Side-chain replacements in a nanobody against a stress-response A/B barrel protein

The target is Stress-response A/B barrel domain-containing protein, from leotiomyceta.

Target sequence: MSIITHIVLFQFKADASPEAVKDVCTRMLALRENCLHPTSQKPYILTSSGGVDNSIEGIQNGITHAFVVKFASTEDRDYYVNKDPAHRTFVQSLDGVIEKAQVVDFTGGVF

Starting nanobody, numbered sequentially along the chain: DVQLVESGGGLVQAGGSLRLSCAASGFTFSDDDYQWGRQAPGKGREWVSGISKDGKVKAYASSVKGRFTISRDNAKNTLYLQMNNLKPEDTALYYCARFDYGGLTGPEHYWGQGTQVTVSS

Co-folded model of the target and the binder:
């Protein structure tokens, strides 16, 4: 029972076009369909959601978009991060569009 | 000791084709994913296409999908970009790079010097 919540925060470059931003967001969400387990060849991401920041505190520190991805296990998360070719080509595609990215992972209830 | 050398650029009329090559030396080409990027005059870098180390997963920027094809020959340590139906907006310095997971703005020493593609209308 090691559900991993994987949080990804993007700051898009100020000069990124709305079309480029939408394209990245669409492809990020599409990873749920495109990332396939190396053995079963089936999707292994449990859930994926995300959107543009609409917080009101004014402390987003330049972050423009957030995504939440869940994995059934640490093994699935590790494969996604280290090996999955769909994820790795997606990461390549962020060059020139993203100013910064931040990632935080957790197991629920572990502090 | 690690080098990436692009070639195959040139001047071509709109609608034409070019094939770019990226020769890698000084490390094991087959162990890594590779990519093509470009930079037009007065613009920032733009990712163009990427390919997994075994060649089975390929990805393209929407601006080039259907016109460009990435490929690799691991026996020759060479990455390729076939560019068809070229448009004036494809004019740019084209460069190849190894995947660098830790840096979305990877250090310049992992990029080649580039090969110029100029598309006239």
């Amino acid at each position: 029972m090691s559900i991993i919540t994987h949080i990804v925060l993007f700051q898009f470059k100020a000069d990124a076009s709305p079309e480029a931003v939408k394209d990245v967001c669409t492809r990020m969400l599409a990873l749920r369909e495109n990332c396939l387990h190396p053995t079963s060849q089936k999707p292994y991401i449990l859930t994926s959601s995300g959107g543009v920041d609409n917080s009101i505190e004014g402390i987003q520190n330049g972050i423009t978009h957030a995504f939440v991805v869940k994995f059934a296990s640490t093994e699935d998360r590790d494969y996604y991060v280290n090996k999955d070719p769909a994820h790795r080509t997606f990461v390549q595609s962020l060059d020139g569009v993203i100013e910064k990215a931040q990632v935080v992972d957790f197991t629920g209830g572990v502090f | 000791d690690v080098q990436l050398v692009e070639s195959g650029g040139g001047l071509v009329q709109a609608g034409g084709s070019l094939r770019l090559s990226c020769a890698a030396s000084g490390f094991t080409f087959s162990d890594d994913d590779y990519q093509w990027g470009r930079q037009a005059p007065g613009k920032g870098r733009e990712w163009v296409s990427g390919i997994s180390k075994d060649g089975k997963v390929k990805a393209y920027a929407s601006s080039v999908k259907g016109r460009f094809t990435i490929s690799r020959d691991n026996a020759k340590n060479t990455l390729y970009l076939q560019m068809n139906n070229l448009k004036p907006e494809d004019t740019a310095l084209y460069y190849c790079a190894r995947f660098d997971y830790g840096g979305l703005t990877g250090p310049e020493h992992y990029w080649g010097q580039g090969t110029q593609v100029t598309v006239s209308s």

Every structure and every effect on binding described here comes from computation rather than measurement.

1. What does K53D do in the binder's CDR2, where Lys53 has no assignable contacts because the starting design cannot be placed reliably? Predicted affinity is lower. The variant has no dependable pose either, so contacts cannot explain the result. The start remains the parent sequence, the best design so far, on which each variant is built.

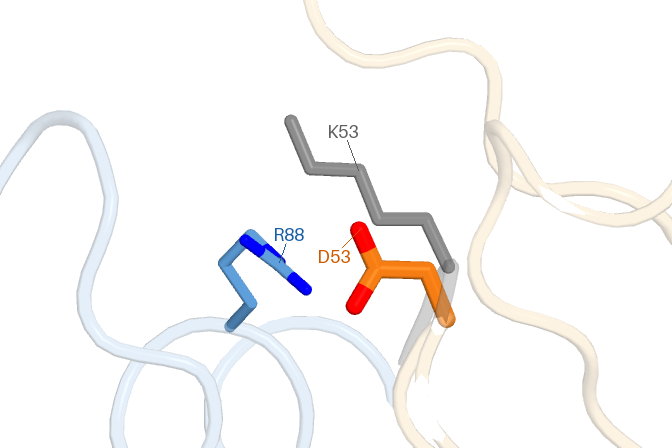
K53D near target Arg88, with the old side chain gray, the new one orange and the target blue. Dashes in these pictures mark polar contacts in a single prediction; a bond that most other predictions lack is treated as absent in the text.

2. What if K53D comes with Q35S in CDR1 and F99Y in CDR3, all at positions with no known contacts? This variant outperforms the start in silico and becomes the parent sequence. A defined pose appears: binder Tyr99 rests against target Gln92, while Ser35 and Asp53 just graze the target's Gln92 and Arg88, respectively. This comparison cannot credit any one replacement.

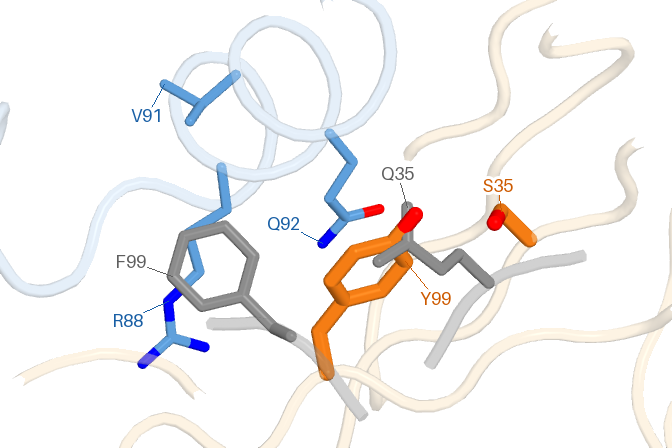
F99Y and Q35S with target Arg88, Val91 and Gln92.

3. Does H109N matter, given that His109 in CDR3 has no lasting contact with the target? Predicted affinity is higher, and the replacement is kept. Asn109 has no consistent partner either, although the binder's framework Ser62 now lies against target Asp23. Any benefit is probably indirect.

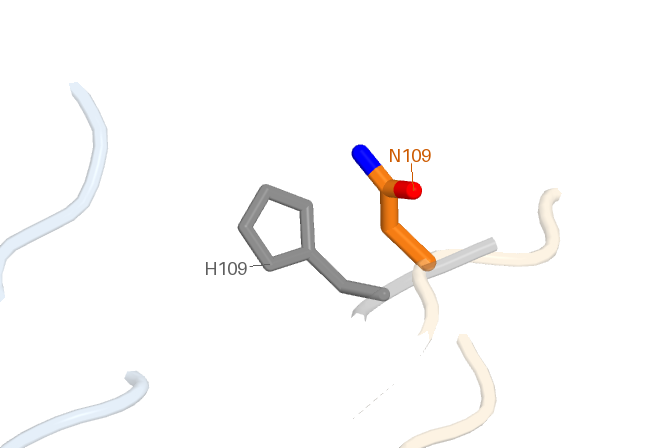
H109N, with no target residue near enough to draw.

4. Binder Ser52 brushes target Pro85, Arg88 and Thr89, Val57 sits on target Pro85 and Ala86, and Tyr99 meets target Gln92. How do S52F, V57L and Y99S fare together? The variant underperforms badly in silico and has no reliable pose. Added bulk in CDR2 may crowd the target helix, or losing the ring at 99 may remove needed support; the effects cannot be separated.

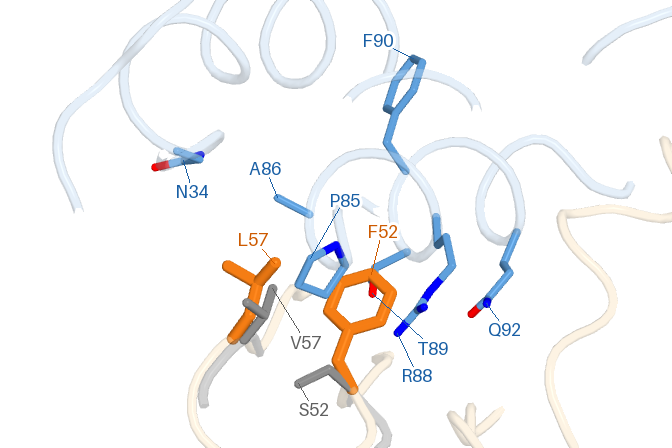
V57L and S52F laid onto the parent's pose, with target residues including Pro85, Ala86, Arg88 and Thr89.

5. What follows from S35Q, which restores glutamine where binder Ser35 now has no stable target contact? Predicted affinity is far lower, and the binder can no longer be placed with confidence. Glutamine's long, polar side chain may be hard to accommodate beside target Gln92, which suggests that removing it helped variant 2.

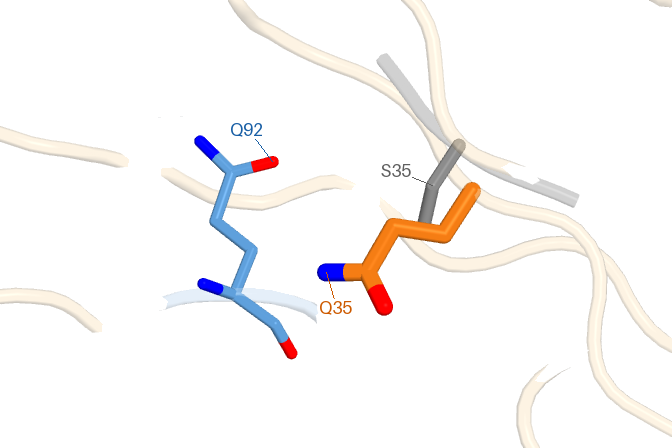
S35Q beside target Gln92.

6. Glu108 in CDR3 makes no regular contact with the target, so what does reversing its charge with E108K do? The variant underperforms the parent sequence in silico. Lys108 also finds no partner, and although binder Trp47 gains contact with target Arg27, the contacts leave the loss unexplained.

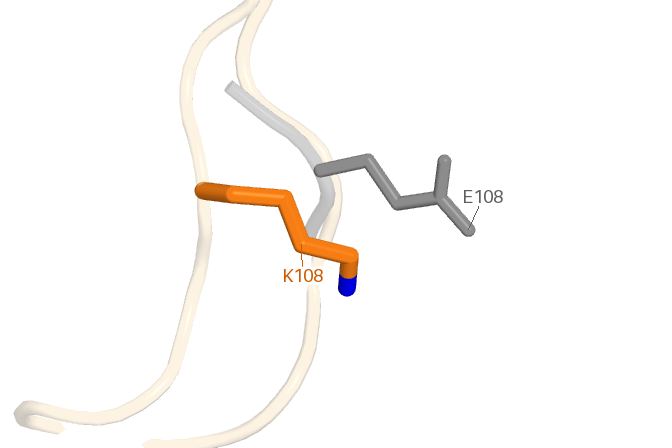
E108K, with the old binder laid onto the new pose and no target residue close enough to show.

7. Binder Asp33 in CDR1 forms a salt bridge with target Arg88 and a hydrogen bond to target Gln92. How does D33E, which keeps the charge, compare? It gives much lower predicted affinity and no trustworthy pose. Glutamate is one methylene longer, so the carboxylate's exact placement appears to matter as well as its charge.

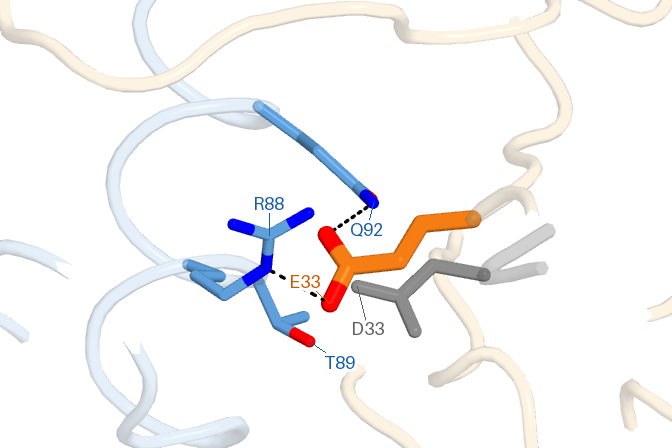
D33E with target Arg88, Thr89 and Gln92.

8. What about D33Y, Y99F and D100E together, where binder Asp33 holds target Arg88 and Gln92, Tyr99 leans on that same glutamine, and Asp100 has no steady partner? The variant underperforms by a wide margin in silico. In a shifted pose, Tyr33 lies against target Pro85, Arg88 and Thr89, Phe99 meets target Val91 and Gln92, and Glu100 stays unengaged. The salt bridges from binder Asp33 and Asp53 to Arg88 are both gone, a plausible cost, though no single replacement can be blamed.

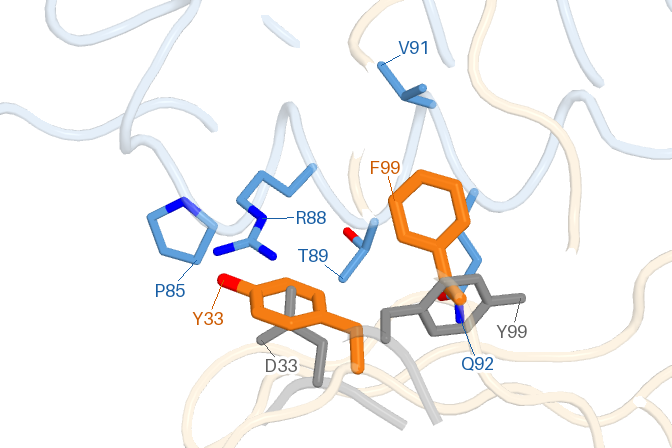
D33Y and Y99F with target Pro85, Arg88, Thr89, Val91 and Gln92.

9. How does S52Q affect a binder position where serine only skims target Pro85, Arg88 and Thr89? Predicted affinity is lower. Gln52 presses on Pro85 and Arg88 and hydrogen-bonds to the Pro85 backbone, but the pose moves. Binder Tyr34 and Trp47 gain contacts with target Gln92, while binder Asp33, Val57 and Ser62 lose interactions with target Gln92, Ala86 and Asp23, respectively. Making room for the longer side chain seems to cost more than it returns.

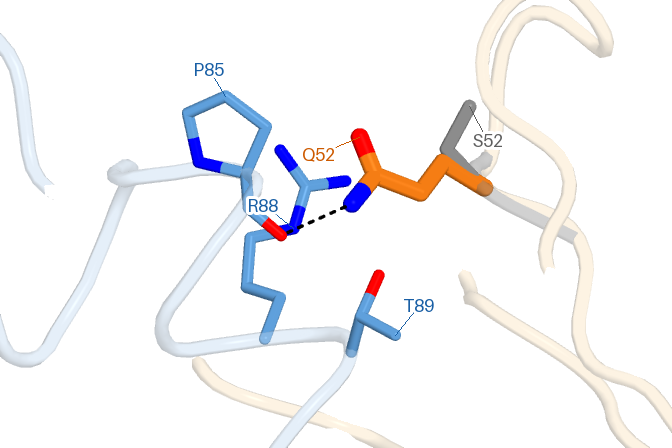
S52Q with target Pro85, Arg88 and Thr89, the old binder laid onto the new pose.

10. What happens with G50H in CDR2, where Gly50 lightly touches target Thr89? Predicted affinity is far lower, and no clear pose remains. Glycine has no side chain, and this spot probably lacks room for an imidazole ring.

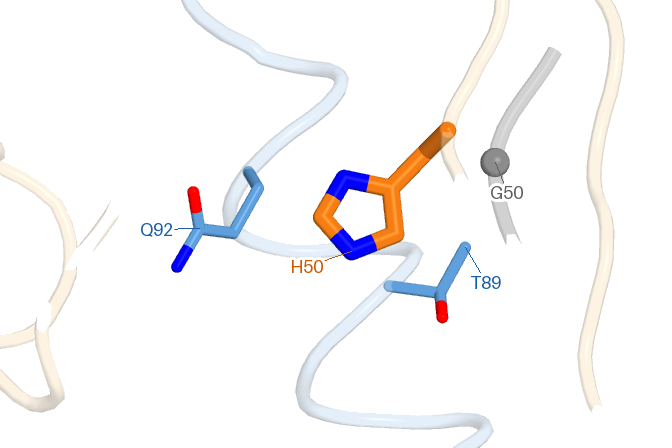
G50H with target Thr89 and Gln92.

11. Binder Tyr99 packs against target Gln92; what does removing its hydroxyl with Y99F do on its own? In silico, the variant underperforms. Phe99 keeps the same packing, so the hydroxyl appears to contribute, though the contacts do not show how.

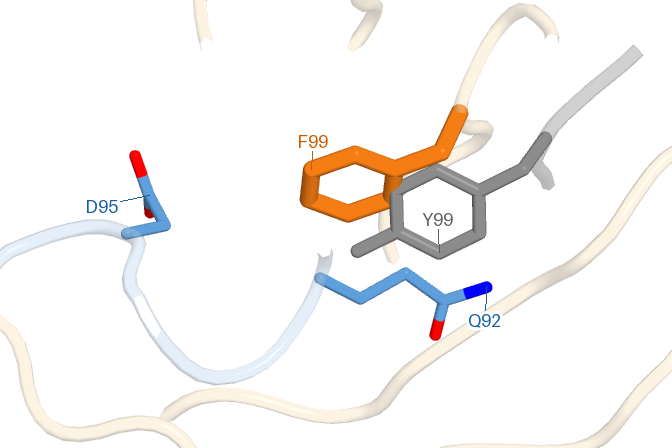
Y99F with target Gln92 and Asp95.

12. Tyr101 in CDR3 lies along target Arg88 and hydrogen-bonds to target Gln92. What is the effect of Y101W? Predicted affinity is lower than the parent's. Trp101 touches target Arg88 and Val91 but lacks the hydrogen bond. Binder Asp33 also loses its bond to Gln92, and binder Asp53 its salt bridge to Arg88, so the larger ring likely disturbs this polar network.

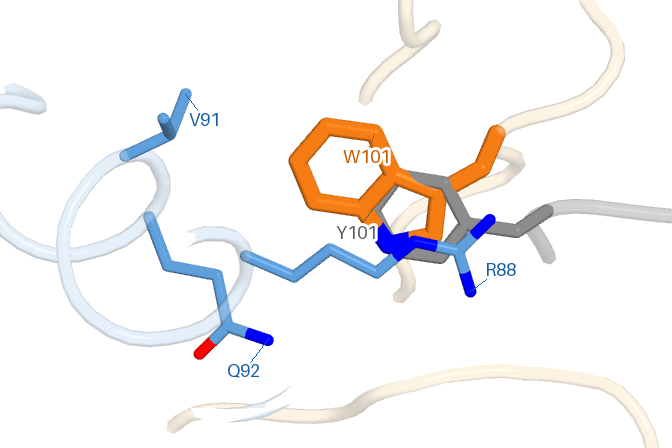
Y101W with target Arg88, Val91 and Gln92.

13. How does Y99K fare, exchanging the binder ring that rests on target Gln92 for a flexible, positive side chain? It underperforms severely in silico, leaving the pose uncertain. Lysine presumably cannot supply the flat packing surface, and its charge may be costly to bury.

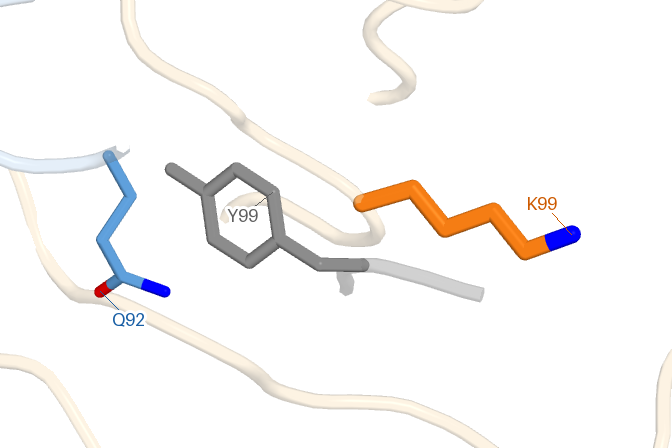
Y99K beside target Gln92.

14. Binder Ser52 and Val57 sit around target Pro85, while binder Tyr101 engages target Arg88 and Gln92. What comes of combining S52H, V57M and Y101W? The combination has lower predicted affinity. His52 meets target Pro85 and Arg88 and hydrogen-bonds to target Thr89, Met57 touches only Pro85, and Trp101 contacts target Arg88 and Val91. The pose shifts, rearranging the bonds to Gln92 and parting binder Ser62 from target Asp23. The resemblance to S52Q hints at crowding at 52, but Y101W is also unfavorable alone.

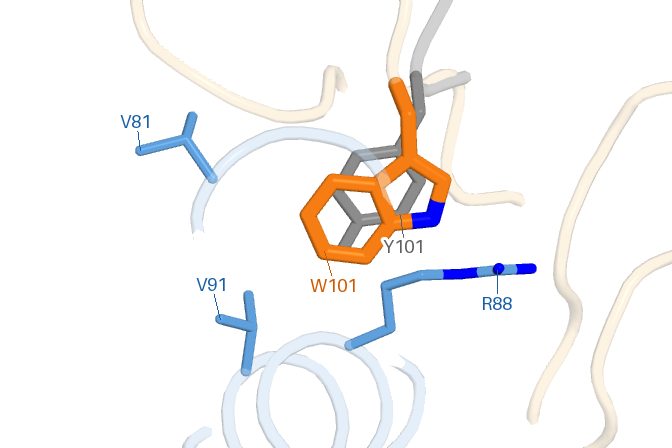
Y101W with target Val81, Arg88 and Val91, the old binder laid onto the new pose.

15. Does P107G change anything, when Pro107 in CDR3 has no persistent target contact? The variant outperforms the parent sequence in silico and takes its place. Gly107 has no steady partner either, but the binder's Tyr34 backbone now hydrogen-bonds to target Gln92, while Asp33 gives up its own bond there. Binder Ser35 settles against Gln92, and binder Trp47 against target Arg27. A more flexible loop may let these residues seat better.

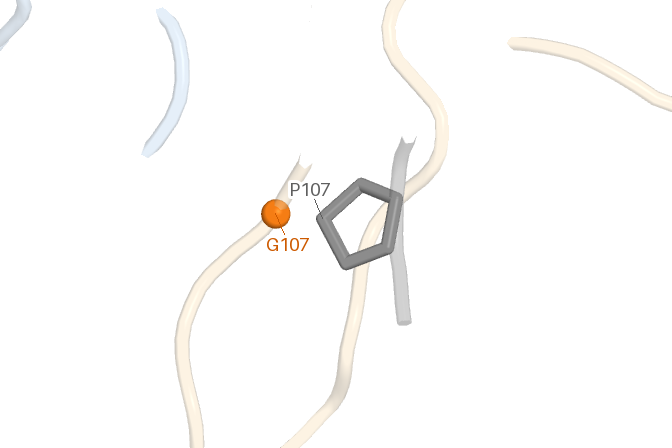
P107G, with no target residue within drawing distance.

16. What does Y99D do in the new parent sequence, where the binder's tyrosine still lies on target Gln92? Predicted affinity is much lower, with no credible pose. Aspartate is short and charged, and its result, alongside those for lysine and phenylalanine, suggests that this position needs a neutral aromatic ring.

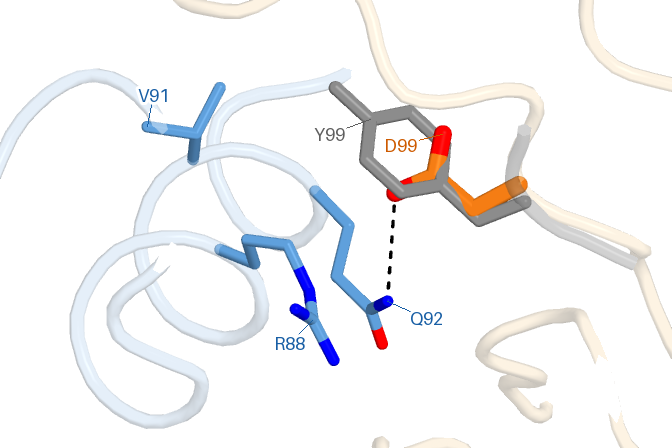
Y99D with target Arg88, Val91 and Gln92.

17. With binder Ser35 now against target Gln92, how does S35L compare? Predicted affinity is higher, and Leu35 joins the parent sequence. It keeps the contact with Gln92, and binder Trp47 now packs there too. Leucine probably fills the space with nonpolar surface. Since the similarly sized glutamine fares poorly in an earlier parent, shape and polarity seem more important here than bulk.

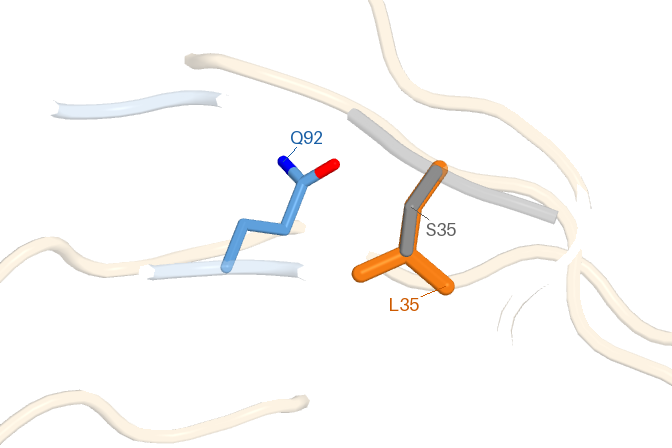
S35L beside target Gln92.

18. What results from D33K, at the binder aspartate that forms a salt bridge with target Arg88? The variant underperforms heavily in silico, and its placement is unresolved. Lysine cannot make that bridge and would likely repel the arginine.

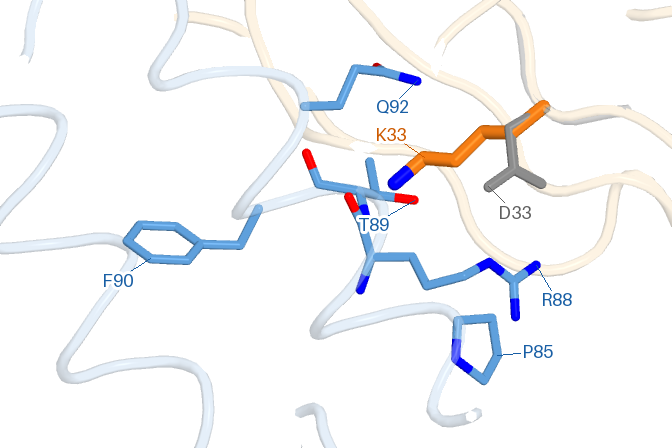
D33K laid onto the parent's pose, with target Pro85, Arg88, Thr89, Phe90 and Gln92.

The best design is variant 17, which differs from the start by Q35L, K53D, F99Y, P107G and H109N. Its predicted affinity is far higher, and its interface is modelled with confidence.

Final sequence: DVQLVESGGGLVQAGGSLRLSCAASGFTFSDDDYLWGRQAPGKGREWVSGISDDGKVKAYASSVKGRFTISRDNAKNTLYLQMNNLKPEDTALYYCARYDYGGLTGGENYWGQGTQVTVSS

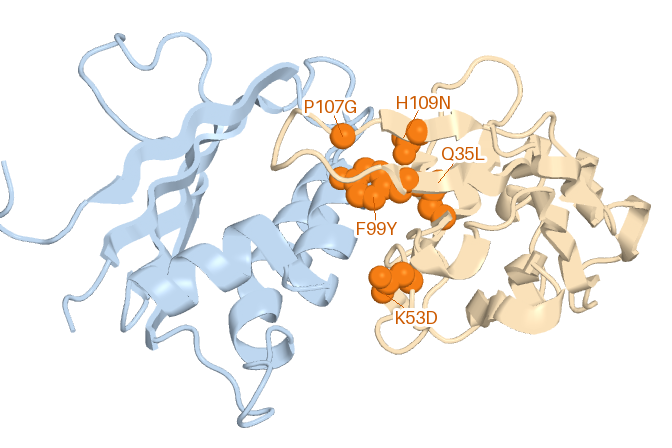
The whole final complex, with the target pale blue, the binder pale orange and side chains that differ from the start as orange spheres.

The predictions favor a binder that grips the target helix at Arg88 and Gln92. Arg88 takes salt bridges from binder Asp33 and Asp53. Position 33 prefers aspartate even to glutamate, whereas Asp53 shows no benefit when introduced alone. Around target Gln92, the favored binder residues are a nonpolar leucine at 35 and an aromatic tyrosine at 99, supported by Trp47 and the Tyr34 backbone.

Tyrosine is also preferred to tryptophan at binder position 101, where in the final model it packs against target Asn82, Arg88 and Val91 and hydrogen-bonds to target His87 and the Val81 backbone. Binder Val57 adds nonpolar contact with target Pro85 and Ala86, as does the unvaried Leu104 with target Phe10, Val91 and Ala101. Further along CDR3, the predictions favor Gly107, Glu108 and Asn109, the last of which ends up hydrogen-bonded to target Asp95.

They disfavor larger side chains at binder positions 50 and 52, glutamine at 35, either charge at 99 and a positive charge at 33. New contacts made by a bigger residue need to be weighed against those it displaces.